The target was a single-stranded DNA-binding protein from Bacteroidota, possibly just one domain of it. The site lay along a helical stretch that included Pro58, Ala59, Pro62, Ile63, Leu65, Asn66 and Gln69. Beside it were strands carrying Tyr55, Tyr98, Gln113 and Ser115, and a loop running from Asn116 to Pro119.

Target sequence: MKIKVEEGLDKPFLTDGRHTVEITQIDEGTSEYKGIPYFACRMENEEGFVTQRFYSSPAGMPIILNLCQAAGVKVSADDELDTNKLKGKQVSIEVGDYTYNDPETGNERTLKQASNFEPVR

The starting design was a 92-residue minibinder: SILEEIANAKSIKELFRLMVQYVKEIEKEGSGKSLSEIIDELKSAALEALEENADYYSSKEVKMVKAIFEDAKDPILARLAIQGAHNYFANQ

Predicted starting complex, target first:
Amino acid sequence: MKIKVEEGLDKPFLTDGRHTVEITQIDEGTSEYKGIPYFACRMENEEGFVTQRFYSSPAGMPIILNLCQAAGVKVSADDELDTNKLKGKQVSIEVGDYTYNDPETGNERTLKQASNFEPVR
Amino acid sequence: SILEEIANAKSIKELFRLMVQYVKEIEKEGSGKSLSEIIDELKSAALEALEENADYYSSKEVKMVKAIFEDAKDPILARLAIQGAHNYFANQ
Repeated sequence: MKIKVEEGLDKPFLTDGRHTVEITQIDEGTSEYKGIPYFACRMENEEGFVTQRFYSSPAGMPIILNLCQAAGVKVSADDELDTNKLKGKQVSIEVGDYTYNDPETGNERTLKQASNFEPVR
Repeated sequence: SILEEIANAKSIKELFRLMVQYVKEIEKEGSGKSLSEIIDELKSAALEALEENADYYSSKEVKMVKAIFEDAKDPILARLAIQGAHNYFANQ
């Protein structure tokens, strides 16, 4: 008999360092304060997960290009990406802590980030 | 210095490689510079390279560099974008 895992029970966060993951879920939204559009990737393996936002802004574009290249997903000549093409792709990611000032509160926060994407070997 | 090498860079690939190298050296040194200070130094050097060696950069490359330093909301975004651009061009 298969045992269902409830959606309210989740894996731990990935530890710091390099992980091979699959992109399993993609959500879209806008940032809470400035309304900047983004998509968010859930990146997971059997050990854990991380969710990373990718902002659809000029400064966010090099990060999105890195992700797409690592995942083997082409960005069109018009710089358009169908984010659904990332779902199911595997990538190598670096997980680390990054500290920033929360623009909504001004308070210092530390968040885990996935970055430095590479193709899976 | 690496900042001088950045300011004299003659390709987009070299520019981003050197910028990542600078960040890693400062992180290793534990110099006490904030990320914001590091990004400001990188901005000055990178914009100098684009101006002095303009013939070596395409308009798209110039727009990308300017977007990283002028459109980023915070220094963490700029740091991640520099890393992303380096990875992208290194694997072209």

The binder met the target with its fourth and fifth helices. On the fourth, Met64, Ala67, Ile68 and Asp71 covered the target's Pro58 and Pro62. The fifth ran from Ile76, against the target's Tyr98, to Tyr88, against its Leu65 and Gln69. All structures and outcomes here were computed by a predictive model, and none was measured in an assay. Each variant was built from and compared with the reference, meaning the best design up to that point.

The first variant had asparagine in place of Ile76 and glycine in place of Ala85, both on the fifth helix. Predicted binding was improved. Ile76 had rested on the target's Tyr98, Thr99 and Tyr100, whereas asparagine kept Tyr98 and hydrogen-bonded to Gln113. The binder's Asp74 also gained a hydrogen bond to the target's Tyr98, although Leu77 and Leu80 lost some packing. Position 85 only grazed the target's Pro62, before and after. The new polar contacts may have explained the gain, but neither mutation was tested alone. Both were carried forward in the new reference.

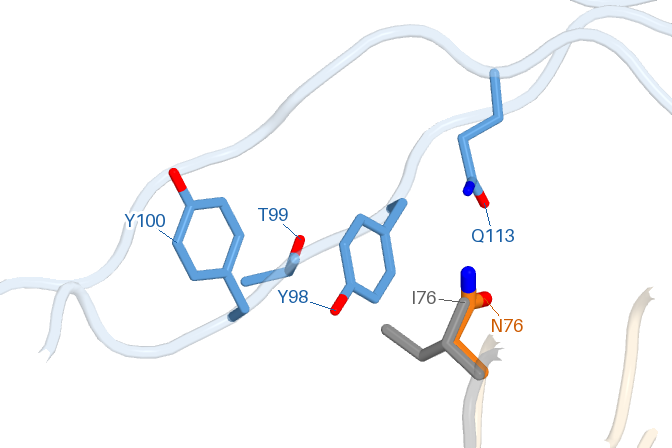
Asparagine in place of Ile76 near the target's Tyr98, Thr99, Tyr100 and Gln113, with the old side chain gray, the new one orange and target residues blue. Only one of the repeated predictions is pictured each time, with dashes for its possible hydrogen bonds; some don't hold up in repeat predictions, and the text doesn't count them.

The next variant combined methionine in place of Ala67, leucine in place of Asn76, isoleucine in place of Leu77 and glutamine in place of Tyr88. Predicted binding was greatly reduced, and the binder could not be placed reliably. In the reference, Ala67 sat against the target's Pro58, Asn76 bonded to its Gln113, and Tyr88 covered its Leu65 and Gln69. Added bulk, a missing amide or a lost ring could each have been responsible.

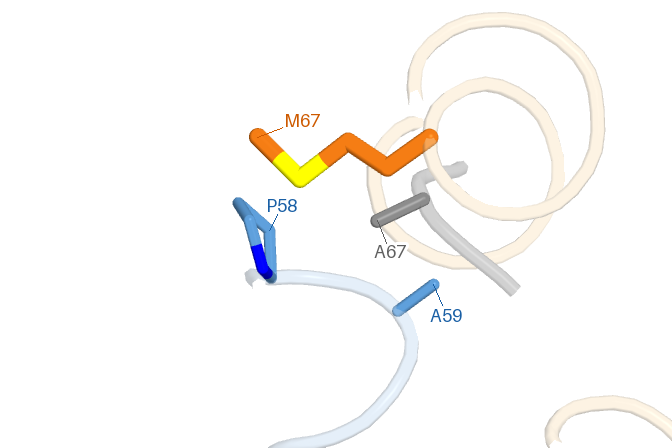
Methionine in place of Ala67, beside the target's Pro58 and Ala59.

Tyrosine in place of Ile68 came with methionine in place of Gln83. This pair sharply reduced predicted binding and left the binder's position uncertain. Ile68 had packed against the target's Pro62, where a large ring may not have fitted. Gln83 had hydrogen-bonded to the target's Asn116, a role that methionine's nonpolar side chain was poorly suited to fill.

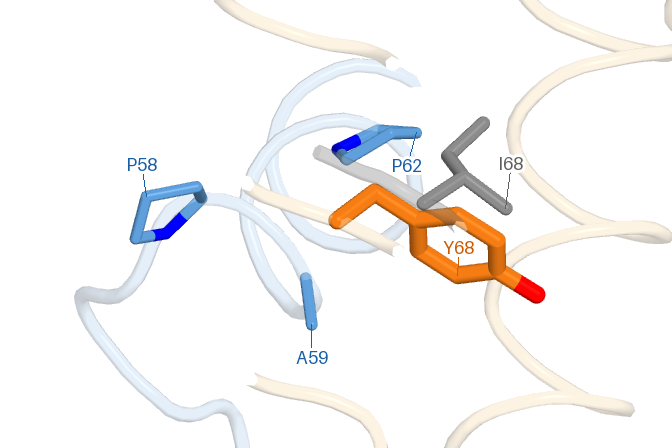
Tyrosine in place of Ile68, with the target's Pro58, Ala59 and Pro62.

With valine in place of Leu77 and leucine in place of Asn87, predicted binding was reduced. Asn87 had hydrogen-bonded to the target's Asn66, Asn116 and the backbone of Phe117. Leucine, similar in size but without an amide, still touched both asparagines and made none of those bonds. The shorter Val77 lost what had been only a faint contact with the target's Ala59 and Ile63, so the missing hydrogen bonds seemed the likelier cause.

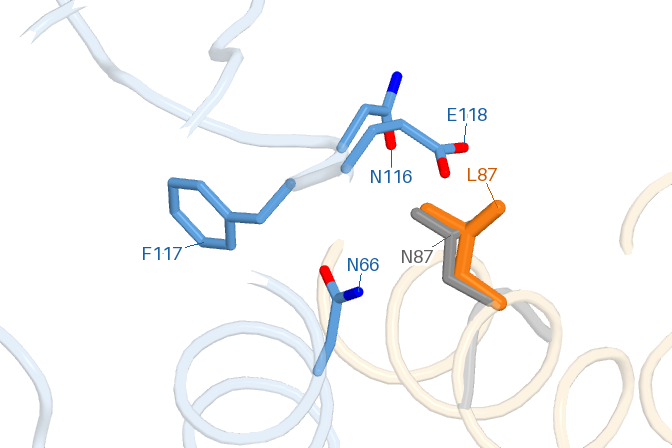
Leucine in place of Asn87, among the target's Asn66, Asn116, Phe117 and Glu118.

Another variant carried leucine in place of Ile68 and tyrosine in place of Asn76. It reduced predicted binding. Leu68 merely brushed the target's Ala59 and Pro62, suggesting that isoleucine's shape mattered as well as its hydrophobicity. Tyr76 stayed on the target's Tyr98 but traded the hydrogen bond with Gln113 for one to the backbone of Asp97. Extra packing between the binder's Asp74 and the target's Tyr98 evidently did not compensate.

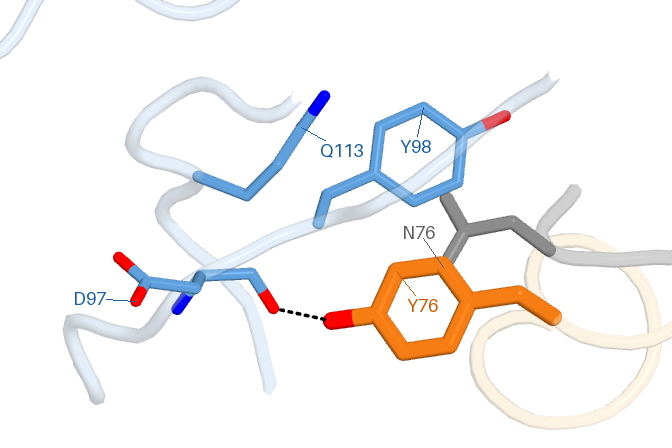
Tyrosine in place of Asn76, near the target's Asp97, Tyr98 and Gln113.

Phenylalanine in place of Leu77, together with serine in place of Ala81, left predicted binding essentially unchanged. The ring settled against the target's Ala59, Gly60 and Ile63, more fully than leucine had. Ser81 kept the target's Ile63 and hydrogen-bonded to the backbone of Ala59, but gave up alanine's packing on Pro62. The binder's Asn87 also lost its bond to the target's Phe117 backbone. Gains and losses may have cancelled, and neither mutation was kept.

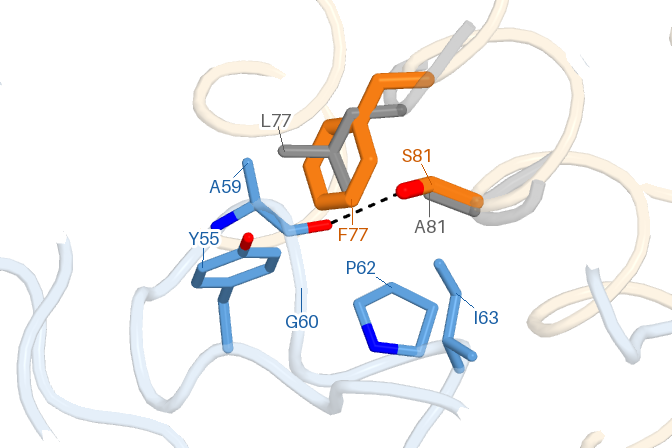
Serine in place of Ala81 and phenylalanine in place of Leu77, with the target's Tyr55, Ala59, Gly60, Pro62 and Ile63.

Arginine in place of Ile68 was paired with tyrosine in place of Gly84, on the fifth helix. Predicted binding was much reduced, with no dependable arrangement of the two chains. Arginine put a long, charged side chain where isoleucine had met the nonpolar ring of the target's Pro62. Gly84 had lightly touched the target's Pro62 and Asn66 even without a side chain, so there was probably little room for tyrosine.

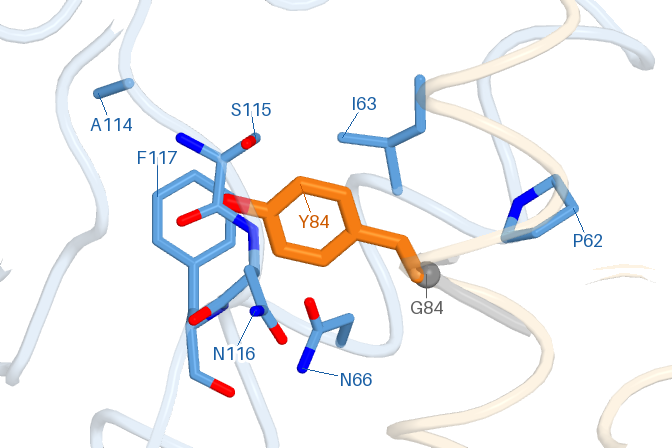
Tyrosine in place of Gly84, with the variant overlaid on the reference's pose, among the target's Pro62, Ile63, Asn66 and residues Ala114 to Phe117.

Next came methionine in place of Leu80 and glycine in place of Tyr88. The result was a large reduction in predicted binding. Met80 stayed on the target's Ile63 and exchanged Gln113 for Ser115, a modest rearrangement. Gly88 lost both tyrosine's packing on the target's Leu65 and Gln69 and the hydrogen bond from the binder's backbone to Gln69. Removing the ring, and perhaps loosening the end of the helix with glycine, looked like the larger cost.

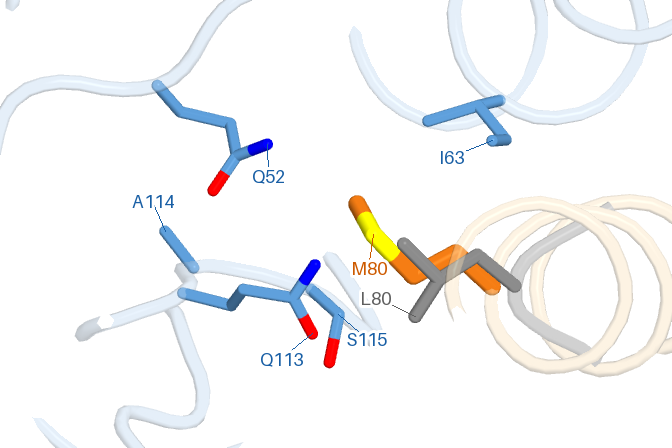
Methionine in place of Leu80, with the target's Gln52, Ile63, Gln113, Ala114 and Ser115.

The fifth helix then received phenylalanine in place of Leu77, arginine in place of Leu80, lysine in place of Ala81 and lysine in place of Gln83. Predicted binding was severely reduced, and no trustworthy complex emerged. Leu80 and Ala81 had both rested on the target's Ile63, a hydrophobic surface where charged groups would be costly to bury. Gln83's pairing with the target's Asn116 was also at stake. Phe77 had been tolerated alongside Ser81, which cast more suspicion on the new charges.

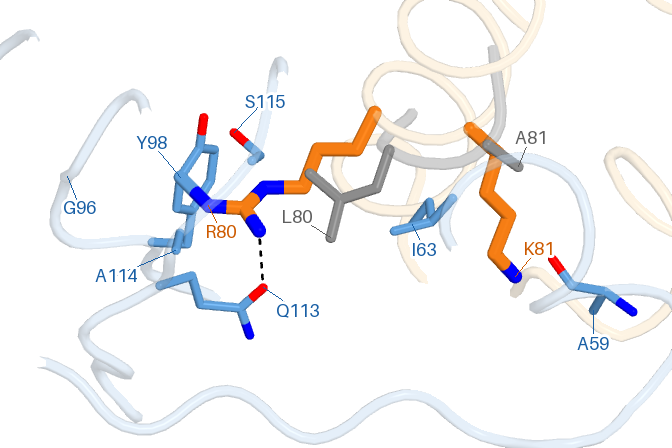
Arginine in place of Leu80 and lysine in place of Ala81, near the target's Ala59, Ile63, Tyr98, Gln113 and Ser115.

A variant with methionine in place of Ala81 and serine in place of Gln83 greatly reduced predicted binding. The binder had no well-defined position. Alanine's methyl group had nestled against the target's Pro62 and Ile63, and a longer side chain may have pushed the helices apart. Serine may also have been too short to reach the target's Asn116.

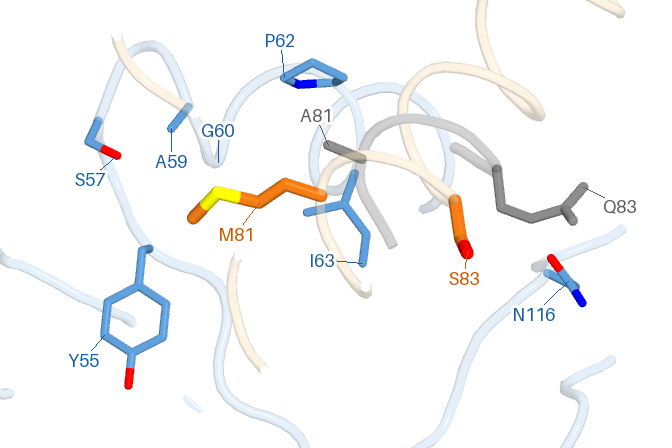
Methionine in place of Ala81 and serine in place of Gln83, with target residues including Ala59, Pro62, Ile63 and Asn116.

Phenylalanine in place of Ala81 was tried with glutamate in place of Tyr88. Predicted binding was reduced by a wide margin, and the docking was too uncertain to show new contacts. The ring probably crowded the target's Pro62 and Ile63, while glutamate offered its Leu65 a charge instead of an aromatic face. Either could have been enough.

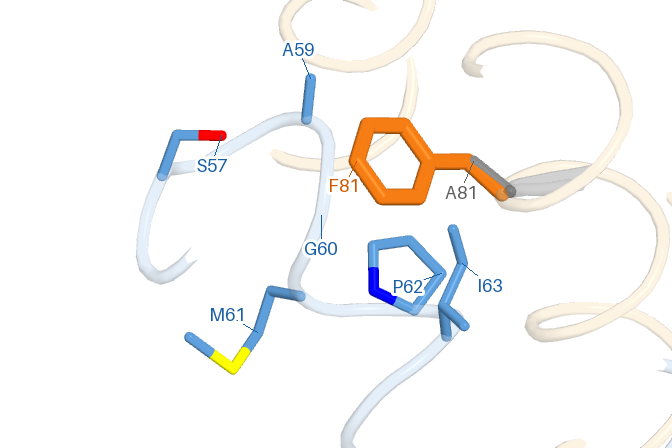
Phenylalanine in place of Ala81, with the variant overlaid on the reference's pose, beside the target's Ser57 and residues Ala59 to Ile63.

Methionine in place of Leu80 returned, this time with arginine in place of Asn91, near the binder's C-terminus. Here predicted binding was improved. The flexible methionine kept leucine's contacts with the target's Ile63 and Gln113 and added Ser115. Asn91 had scarcely reached the target's Gln69, whereas the longer arginine lay against both Gln69 and Pro119. The gain could not be divided between them, but it suggested that Gly88 had caused the earlier loss seen with Met80. This variant became the reference.

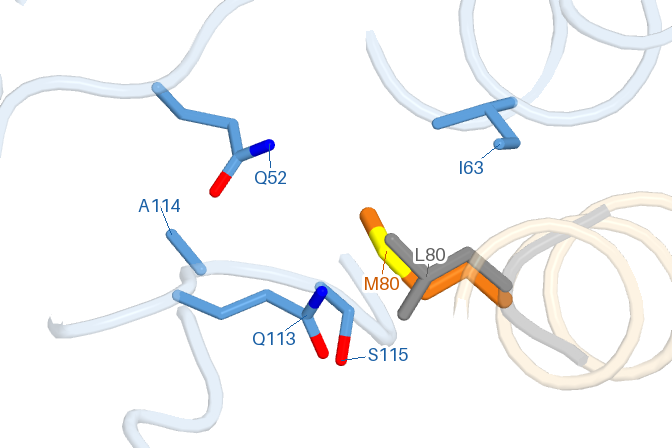
Methionine in place of Leu80, shown against the target's Gln52, Ile63, Gln113, Ala114 and Ser115.

The following variant had valine in place of Ile68, glutamine in place of Leu77, lysine in place of Met80 and asparagine in place of Gln83. Its predicted binding was strongly reduced. Lys80 hydrogen-bonded to the target's Gln113 but abandoned the packing on Ile63 and Ser115. The shorter Val68 and Asn83 hardly reached the target's Pro62 and Asn116, respectively, and Gln77 made no lasting contact. The binder's Ala81 also came off the target's Pro62, and Asn87 lost its bonds to Asn66 and Phe117, suggesting a general loosening.

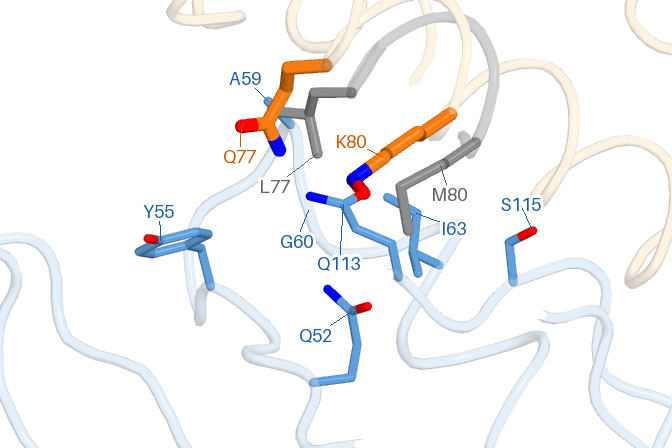
Lysine in place of Met80 and glutamine in place of Leu77, near target residues including Ala59, Ile63, Gln113 and Ser115.

Serine in place of Glu29, serine in place of Ala72, methionine in place of Lys73 and histidine in place of Leu77 were introduced together. They improved predicted binding. Met73, in the loop before the fifth helix, packed on the target's Tyr55, where lysine had made no stable contact. His77 exchanged leucine's faint touch on the target's Ala59 and Ile63 for packing on Tyr98. Methionine and histidine both pair well with aromatic rings, which may have explained the gain, though neither was isolated. The binder's Ala67 also reached the target's Ala59, and Asn76 recovered its bond to Gln113, which had lapsed in the preceding reference. Position 29, on the second helix, stayed off the target, and position 72 still only skimmed its Ala59. All four mutations entered the reference.

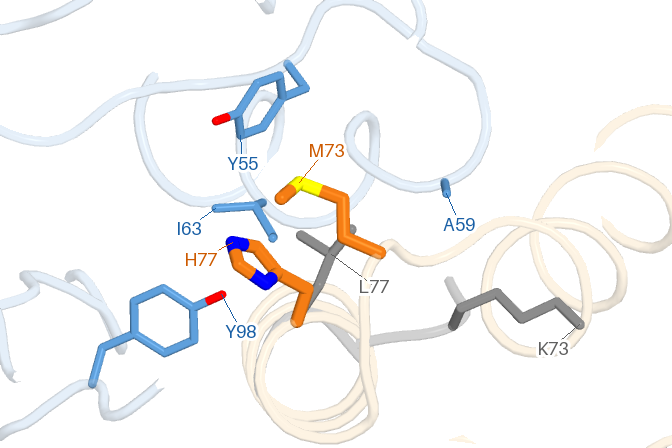
Histidine in place of Leu77 and methionine in place of Lys73, with the target's Tyr55, Ala59, Ile63 and Tyr98.

Lysine in place of Glu48, serine in place of Met80, alanine in place of Gly85 and serine in place of Ala90 made up another variant. Predicted binding was reduced. Ser80 still touched the target's Ile63 and hydrogen-bonded to Gln113, but no longer covered Ser115. The binder's His77 shifted from the target's Tyr98 to Ile63, and Ala67 left Ala59. Positions 48 and 90 had no steady contact either way, and position 85 remained marginal, so the smaller side chain at 80 was the most visible explanation.

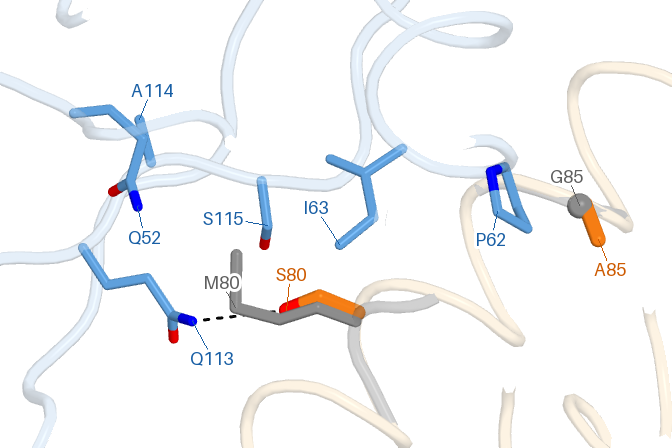
Serine in place of Met80 and alanine in place of Gly85, near the target's Gln52, Pro62, Ile63 and residues Gln113 to Ser115.

With valine in place of Ile68, glutamate in place of Asp74, alanine in place of Gln83 and tyrosine in place of Arg91, predicted binding was greatly reduced. Val68 held on to the target's Pro62 this time. The longer Glu74, however, lost aspartate's hydrogen bond and most of its packing with the target's Tyr98. Ala83 fell nearly out of reach of the target's Asn116, and Tyr91 kept Gln69 but lost Pro119. The binder's His77 moved from the target's Tyr98 to Ala59 and Ile63, Met80 swapped Ser115 for Gln113, and Ala67 left Ala59. The weakening seemed to be spread across the interface.

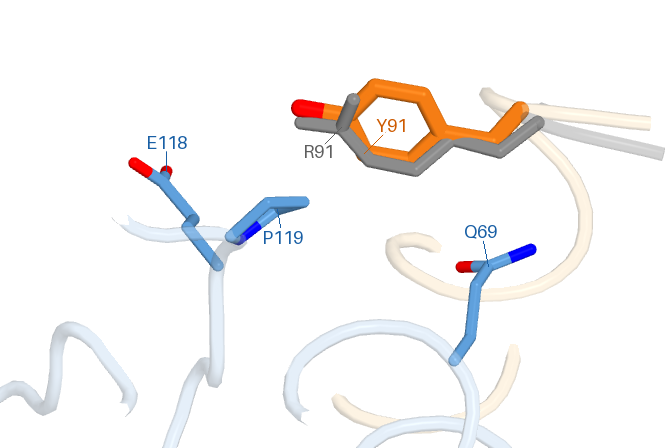
Tyrosine in place of Arg91, beside the target's Gln69, Glu118 and Pro119.

The best design overall was the variant that introduced Met73 and His77. It differed from the start by Ser29, Ser72, Met73, Asn76, His77, Met80, Gly85 and Arg91, and its predicted binding was greatly improved. The interface was modelled with confidence and also included a salt bridge from the binder's Lys60 to the target's Asp79.

Final sequence: SILEEIANAKSIKELFRLMVQYVKEIEKSGSGKSLSEIIDELKSAALEALEENADYYSSKEVKMVKAIFEDSMDPNHARMAIQGGHNYFARQ

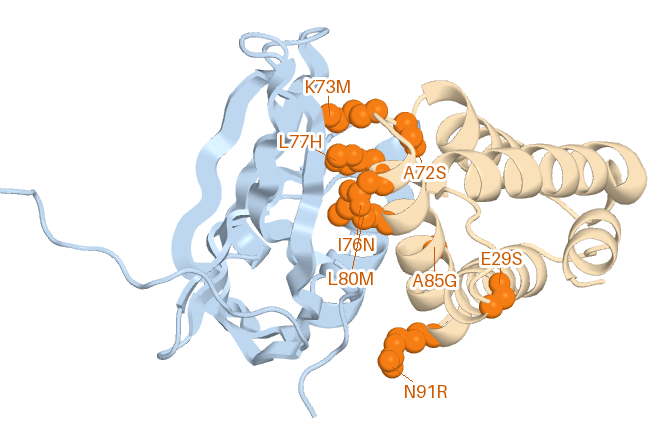
The whole final complex, with the target pale blue, the binder pale orange and the side chains that differ from the start as orange spheres.

For this target, the predictions favored close, mostly nonpolar packing over Pro58, Ala59, Pro62 and Ile63, supplied by the binder's Met64, Ala67, Ile68, Met80 and Ala81. They favored small residues at binder positions 81 and 84, and methionine or leucine at 80. Around that centre, the preferred binder residues were Met73 on the target's Tyr55, and Asp74, Asn76 and His77 around its Tyr98. Further along, the predictions favored amides at 83 and 87, with Gln83 long enough to meet the target's Asn116 and Asn87 bonding to its Asn66, Asn116 and Phe117. Beyond them, the binder's Tyr88 supplied a ring for the target's Leu65 and Gln69, and Arg91 reached Pro119.

The changes to avoid were bulk at binder positions 81 and 84, charge against the target's Pro62 and Ile63, and loss of the amide at binder position 76 or 87. Every variant that replaced Ile68, Gln83 or Tyr88 also had reduced predicted binding. Because mutations always came in groups, these preferences remained inferences about the modelled interface.